Client: Which part of the target does the binder cover? The target is the ribonuclease P protein component from Micrococcaceae, possibly a single domain of it, and the binder is a nanobody.
Target sequence: MLPKSQRLRLAQDLTATVRSGVRSGRRNVVLYARLRNDDVQGDRFGFIVSKAVGNAVHRNLTKRRMREISRILRTEDGNIDYVLRALPGAAELPWTELNRQIIGAHQSVLRKVQDSRA
Starting binder sequence: QVQLVESGGGLVQPGGSLRLSCAASGSISSFSDRGWYRQAPGKQRELVAHIDSSGSTDYADSVKGRFTISRDNAKNTVYLQMNSLKPEDTAVYYCNEEELISIDGDPVTADIESSWGQGTQVTVSS

In silico complex, binder last:
């Protein structure tokens, strides 16, 4: 589980990241990323799960799995807010496939963030 | 910000019943989805029962037919009726609120930090 300082926890911050961030989609997840313009160091992750993913039990499990994977992706001296969004099918994925999709989406959004730093 | 307080736990024999309550206080703007979770020693917290704002319910397979979640919106309270209790139901029980927001027309549940109270202990002892 991510420490509190590493979690994107306010609904307005989640919404801002989705609305104004760059994004990369995979079959069962979308990752959003937005550079912060503040003095706080460290990447932060927020998690959202579509109701279409399944019932509340499936959605809760999916959020936990995404939180665990995000611990690998976070950098302490980064300044990016991320939102991971689970889409239908995510709850049925093997751990290794969910991991692969998220890592791939992360690599893609990093390229997009870097390209927009003109 | 919502404050959540669980009550109604206790020691009960197998086959017995308990009714848990979870009162919410603080901001009353909207009732989100509500859930009951439990955590047994050495295990992760798991969702046991869920009720959405329309009253639709979901249950973990291990409790279906024995547990019933309900809500009383006038009192900002959610209940868990637990019947036919088994030793494996022994755990600390916690309630929760899940905020539902719309992203590009897609209703989503968000992992927003919420306060967890101390929980209420349920012990089913044979």
């Amino acid at each position: 589980m991510l420490p509190k300082s590493q979690r994107l926890r306010l609904a307005q911050d989640l919404t801002a990241t989705v609305r104004s961030g760059v994004r990369s989609g995979r079959r069962n997840v979308v990752l959003y990323a937005r550079l912060r313009n503040d003095d706080v160091q460290g990447d932060r992750f927020g998690f959202i799960v579509s109701k279409a993913v399944g019932n509340a039990v499936h959605r809760n499990l999916t959020k936990r799995r995404m939180r665990e994977i995000s611990r690998i992706l976070r950098t302490e001296d980064g300044n990016i807010d991320y939102v991971l969004r689970a889409l239908p099918g995510a709850a049925e994925l093997p751990w290794t496939e969910l991991n692969r999709q998220i890592i791939g989406a992360h690599q893609s959004v990093l390229r997009k963030v870097q390209d927009s730093r003109a | 910000q919502v404050q959540l307080v669980e009550s109604g736990g206790g020691l009960v024999q197998p086959g017995g019943s308990l009714r848990l309550s979870c009162a919410a206080s603080g901001s009353i703007s909207s009732f989100s989805d509500r859930g009951w979770y439990r955590q047994a020693p050495g295990k992760q917290r798991e969702l046991v029962a869920h009720i959405d704002s329309s009253g639709s319910t979901d249950y973990a397979d291990s409790v279906k037919g024995r547990f019933t979640i309900s809500r009383d919106n006038a009192k900002n309270t959610v209940y868990l009726q637990m019947n036919s209790l088994k030793p494996e139901d022994t755990a600390v029980y916690y309630c929760n609120e899940e905020e539902l927001i719309s992203i590009d027309g897609d209703p989503v549940t968000a992992d927003i930090e919420s306060s967890w109270g101390q929980g209420t202990q349920v012990t089913v002892s044979s």

Consultant: It covers a mixed, strongly basic surface. Target helices contribute A11, L14 and V18 on one side and K51, A56, V57, N60, K63, R64 and R67 on another. Between them lie strand residues R23, F47, I48, V49, S50 and R85, and the loop around R7 to L10 sits at the edge. So there are greasy patches ringed by positive charge. In the starting model the binder's long CDR3 does most of the work, with help from CDR1, CDR2 and the framework. Numbering simply runs along each chain, not by an antibody scheme. The structures are modelled, and every verdict on binding is likewise computed, from how a structure prediction model rates the interface; nothing here is measured.

Client: The first step takes two CDR3 positions, I103→N/P107→D. What happens?

Consultant: The pair is predicted to be strongly deleterious, so the start remains the incumbent. Before the change, binder I103 sits against target V18 and R85, its backbone hydrogen-bonding to R85, while P107 shares a backbone-to-backbone hydrogen bond with target K51. Afterwards the model no longer places the binder reliably, so no new contacts can be read. Polar N103 probably suits the greasy side of V18 poorly, but the two substitutions can't be separated.

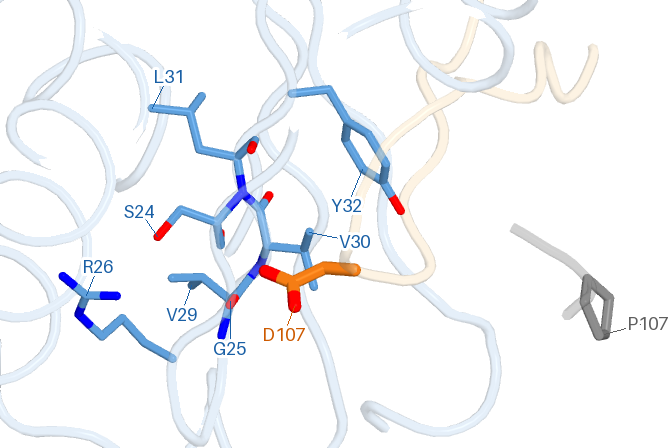
P107→D, with the variant laid onto the earlier design's pose; the old side chain is gray, the new one orange, and target residues including R26, V30 and Y32 are blue. Throughout, dashed lines are the polar contacts of just the one model drawn; the discussion ignores those that don't recur across predictions.

Client: Next, H50→W in CDR2 with S102→Y in CDR3?

Consultant: This step is predicted to be neutral, and neither substitution is kept. H50 rests on target A56, and W50 does the same. S102 has no lasting contact, and Y102 only grazes target R19. Elsewhere, binder T109 gains packing on target K51 while I103 loses its backbone hydrogen bond to R85. The larger aromatic rings seem to find little extra to hold.

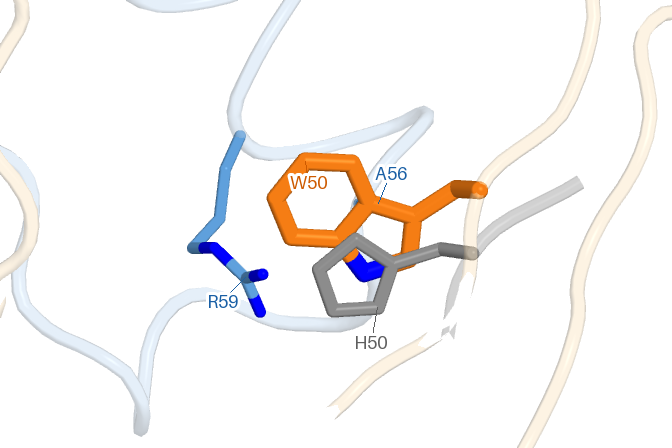
H50→W beside target A56 and R59.

Client: And I101→L/S102→I, both in CDR3?

Consultant: Predicted to be beneficial; both are carried forward into a new incumbent. The contacts only partly show why. Neither position touches the target steadily, before or after. The visible gains are made by unchanged binder residues: D58 now packs on target A56, and T109 on K51. Any direct role for the new side chains remains unexplained.

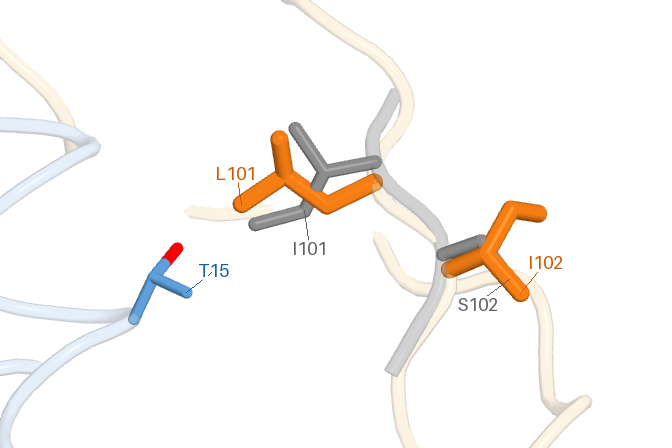
I101→L and S102→I, with target T15 drawn.

Client: What does I103→R/T109→V do to that design?

Consultant: It is predicted to be strongly deleterious, and the incumbent stands. I103 had been packing on target V18, and T109 on K51, with a backbone-to-backbone hydrogen bond to V49 as well. With the pair in place, the modelled binding pose is no longer trustworthy. A likely contributor is R103, which brings positive charge to a region that already holds target R23 and R85, though V109 may share the blame.

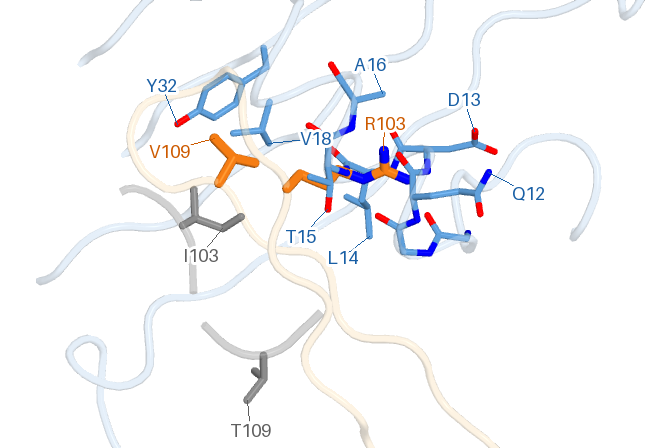
T109→V and I103→R, with the variant laid onto the earlier design's pose, near target L14, V18 and Y32.

Client: Then three CDR3 substitutions at once, L100→P/V108→I/D111→E?

Consultant: Together they are predicted to be deleterious, and none is retained. I108 keeps the contacts V108 had with target I48, V49 and S50. The losses are elsewhere: P100 gives up the packing of L100 on K51, and E111 keeps the salt bridge to R67 but drops D111's backbone hydrogen bond with F47 and its packing on K63. Binder I112 also leaves A11. Glutamate has the same charge as aspartate but is longer, which may disturb that tight spot; the step doesn't isolate it.

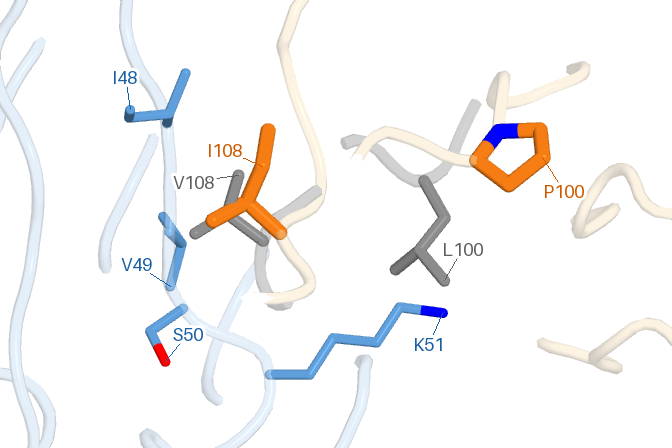
V108→I and L100→P beside target I48, V49, S50 and K51.

Client: How does L100→I/D106→N compare with the incumbent?

Consultant: The prediction is neutral, so the incumbent is unchanged. That is notable, because D106 hydrogen-bonds to target S50 and forms a salt bridge with R85, whereas uncharged N106 merely brushes R85. I100 also has a looser hold on K51 than L100 did. New contacts may compensate: binder P107 packs on K51, and D111 adds a salt bridge to target R9.

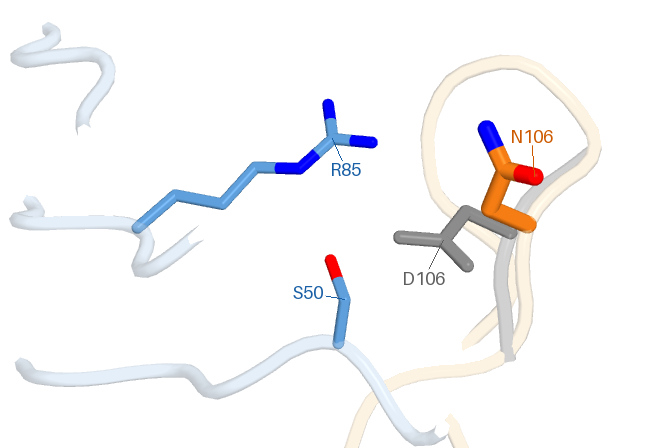
D106→N beside target S50 and R85.

Client: Consider D52→S in CDR2 together with L100→V in CDR3.

Consultant: That combination is predicted to be beneficial, and both substitutions join the incumbent. Position 52 makes no steady contact with either residue. V100 touches target K51 only lightly where L100 packed on it, while neighbouring P107 now packs there. Perhaps the smaller valine leaves room for P107, but the contacts don't settle which substitution matters.

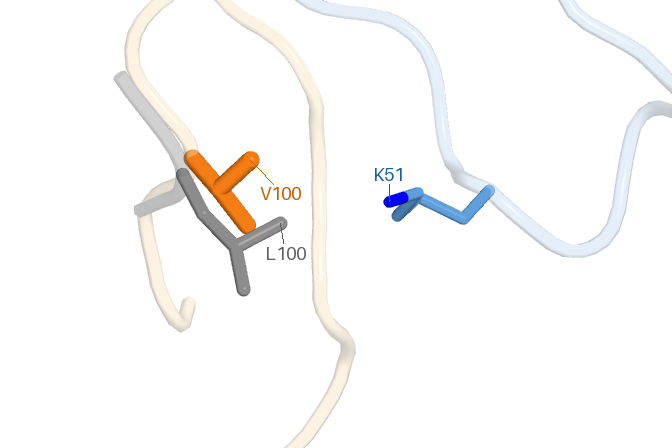
L100→V beside target K51.

Client: What about D104→Q/T109→D?

Consultant: Relative to the incumbent, it is predicted to be deleterious and is set aside. D104 forms salt bridges with target R23 and R85; Q104 manages a hydrogen bond to R85 and packing on V18. D109 keeps the backbone bond with V49 and adds salt bridges to K51 and R59, yet binder E98 loses its own to K63. The likeliest cost is the missing negative charge at 104, which the new acid at 109 doesn't appear to make good.

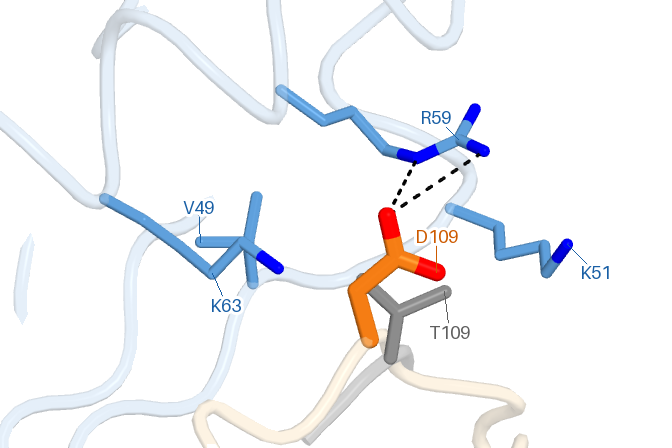
T109→D beside target V49, K51, R59 and K63.

Client: And V100→Y/D106→H, again in CDR3?

Consultant: This one is predicted to be strongly deleterious, so V100 and D106 stay. Y100 actually gains a hydrogen bond to target K51 and packs on it. H106, however, loses D106's hydrogen bond to S50 and salt bridge to R85. Binder Q44 also lets go of R64, and D58 of the backbone of A56. Histidine is a poor replacement for an acid facing arginine, but N106 lacked the charge too and came out neutral in its own pairing, so that can't be the whole story.

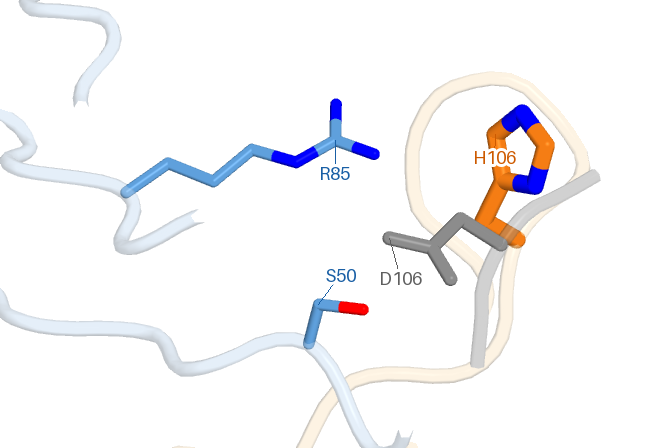
D106→H beside target S50 and R85.

Client: Next, two CDR3 aspartates change: D104→W/D111→V.

Consultant: Predicted to be strongly deleterious; the incumbent holds. D104 bridges target R23 and R85, while D111 bridges R67, packs on F47 and K63, and shares a backbone hydrogen bond with F47. The variant gives no dependable pose to compare. Removing two negative charges from a surface rich in arginine is a plausible cause, with the shares of each unknown.

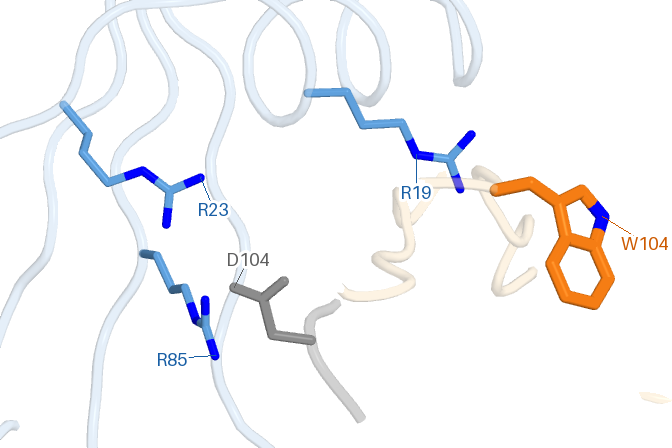
D104→W, with the variant laid onto the earlier design's pose, near target R19, R23 and R85.

Client: Does Y59→W in CDR2 with D104→A in CDR3 fare differently?

Consultant: It is predicted to be deleterious, though less severely than the last step, and isn't adopted. W59 grazes target V57 just as Y59 did. A104 loses both salt bridges and scarcely meets R85. Binder V100 and I103 pick up packing on K51 and I48, but I112 loses A11. Alanine's lack of charge is the simplest explanation.

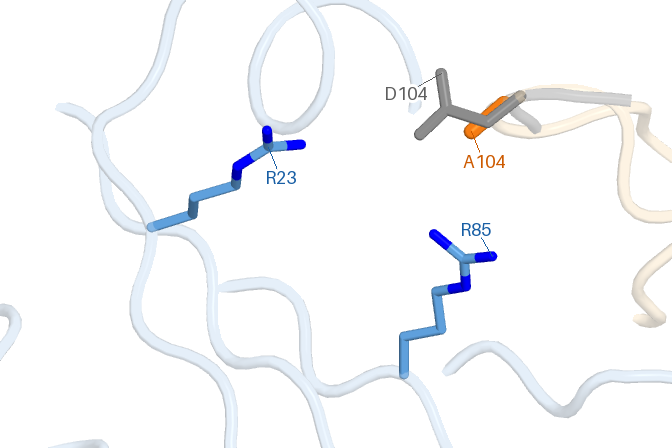
D104→A beside target R23 and R85.

Client: Now H50→L/I112→L, one in CDR2 and one in CDR3?

Consultant: The pair is predicted to be deleterious, so H50 and I112 remain. Contacts explain little of this. L50 still packs on target A56, and L112 still packs on A11, trading L10 for R9. The other visible loss is D111's packing on K63. Leucine is as greasy as isoleucine but branches differently, so its fit at 112 may be poorer.

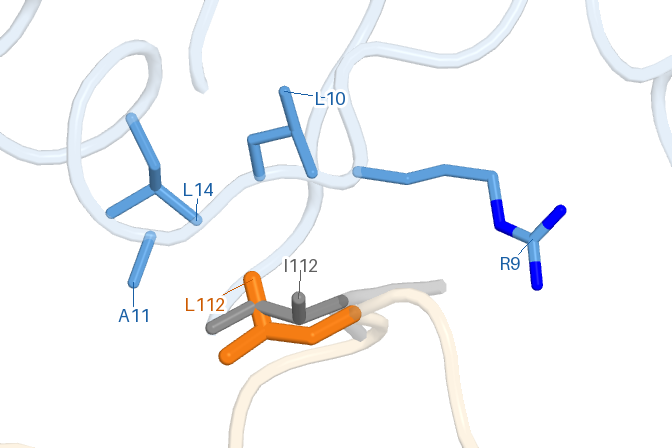
I112→L beside target R9, L10, A11 and L14.

Client: What comes of V100→D/I103→W/T109→Y?

Consultant: A strongly deleterious effect is predicted, and the incumbent is untouched. In it, V100 lightly touches target K51, I103 packs on V18 and R85, and T109 packs on K51 while bonding backbone to backbone with V49. None of these can be followed into the variant, whose placement is unreliable. Two bulky aromatics replacing smaller side chains may simply be too large, though D100 isn't ruled out.

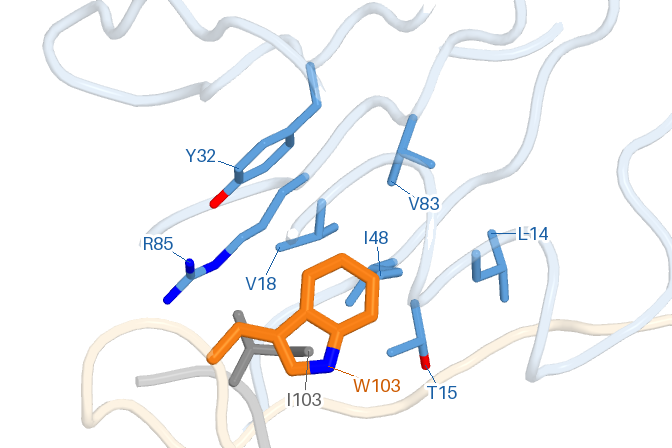
I103→W near target V18, Y32, I48 and R85.

Client: And H50→K/I103→Y/P107→Q?

Consultant: Also predicted to be strongly deleterious, with nothing carried over. The incumbent's H50 packs on target A56, I103 on V18 and R85, and P107 on K51, with its backbone hydrogen bond there too. The model finds no convincing arrangement for the variant. K50 adds positive charge to an already basic surface, which probably doesn't help, but three changes at once hide the main cause.

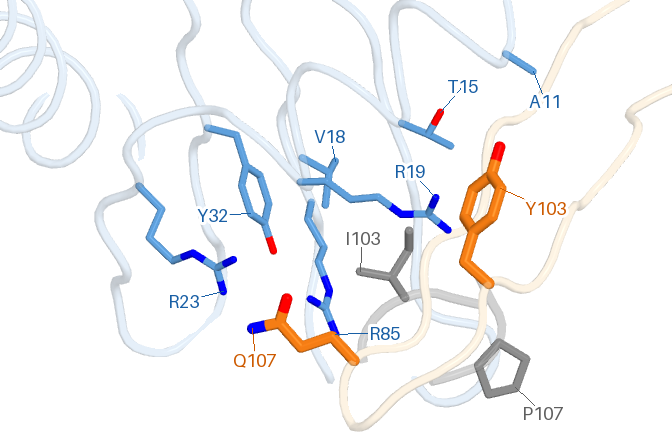
I103→Y and P107→Q, with the variant laid onto the earlier design's pose, near target V18, R23, Y32 and R85.

Client: How about D33→N in CDR1, with L101→V/E113→D in CDR3?

Consultant: Here the prediction is strongly deleterious, and all three are dropped. N33 loses D33's salt bridge to target K51, as expected of an uncharged side chain. V101 makes only glancing contact, as L101 did. D113 gains packing and a salt bridge with R9, and D111 gains one with K63, but D111 loses its hold on F47 and I112 its packing on A11. The loss at 33 is a reasonable suspect, not an isolated one.

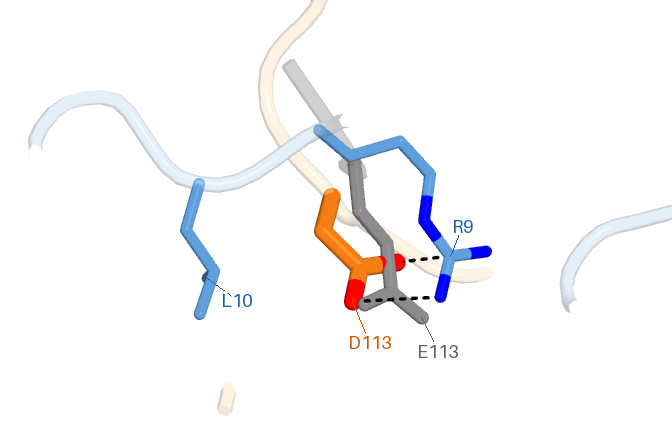
E113→D beside target R9 and L10.

Client: Take E99→I/A110→S/I112→V, all in CDR3.

Consultant: It is predicted to be beneficial, and all three enter the incumbent. V112 packs more widely than I112, across target L8, R9, L10, A11 and L14. S110's side chain hydrogen-bonds to the backbone of F47, where A110 made only slight contact, and I99 just reaches A11. Binder E113 now packs on A11 and bonds to its backbone. D111 gives up F47 but gains a salt bridge to K63. Valine's smaller size may suit the greasy pocket, though credit can't be divided among the three.

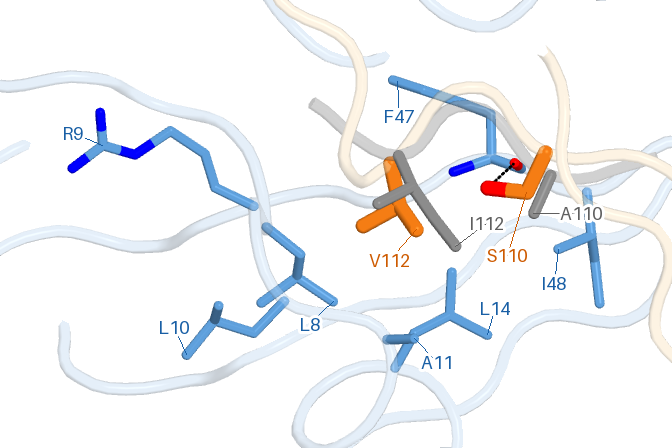
I112→V and A110→S beside target L8, L10, A11, L14 and F47.

Client: Which design stands at the end, and how does it compare with the start?

Consultant: The last incumbent is the overall best. It carries D52→S, E99→I, L100→V, I101→L, S102→I, A110→S and I112→V, and together these are predicted to be strongly beneficial relative to the start, with a confidently modelled interface.
Final binder sequence: QVQLVESGGGLVQPGGSLRLSCAASGSISSFSDRGWYRQAPGKQRELVAHISSSGSTDYADSVKGRFTISRDNAKNTVYLQMNSLKPEDTAVYYCNEEIVLIIDGDPVTSDVESSWGQGTQVTVSS

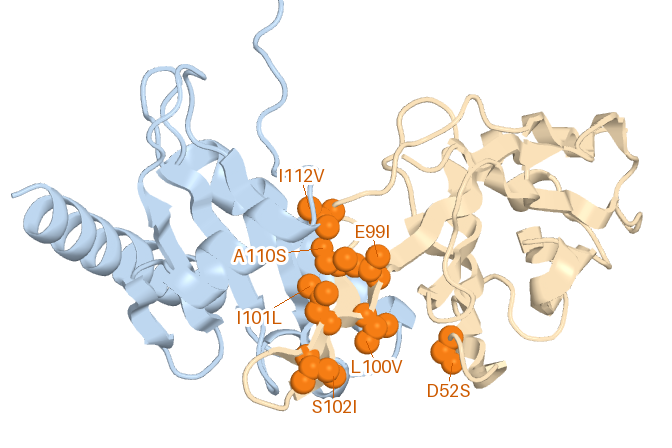
The whole final complex, target pale blue and binder pale orange, with the side chains that differ from the start shown as orange spheres.

Client: So what does this target want from a binder?

Consultant: Above all, the predictions favor acids facing its basic residues. D104, between target R23 and R85, is the clearest case: glutamine, alanine and tryptophan all came out worse there, although always alongside other substitutions. D33 toward K51 and D111 toward R67 look similar on thinner evidence. D106 is less certain, since asparagine was tolerated in one pairing and histidine was not in another. E98 reaches K63 but was never varied.

The greasy patches favor mid-sized hydrophobic side chains. At 103, beside V18, isoleucine outlasted asparagine, arginine, tryptophan and tyrosine. At 112, over L10 and A11, valine appears in a beneficial step and leucine in a deleterious one. V108 serves I48 and V49 well, and isoleucine there kept the same contacts. P107 and T109 are best left alone: their backbones pair with K51 and V49, and every step that changed them was predicted to be worse, if never in isolation. In CDR2, H50 over A56 accepted tryptophan without gain, while steps with leucine or lysine fell short.

What to avoid, then, is added positive charge, neutral replacements for the key acids, and polar or oversized side chains at 103. Residues with little direct contact, such as 52, 101 and 102, still deserve attention: they changed in beneficial steps for reasons the contacts don't reveal.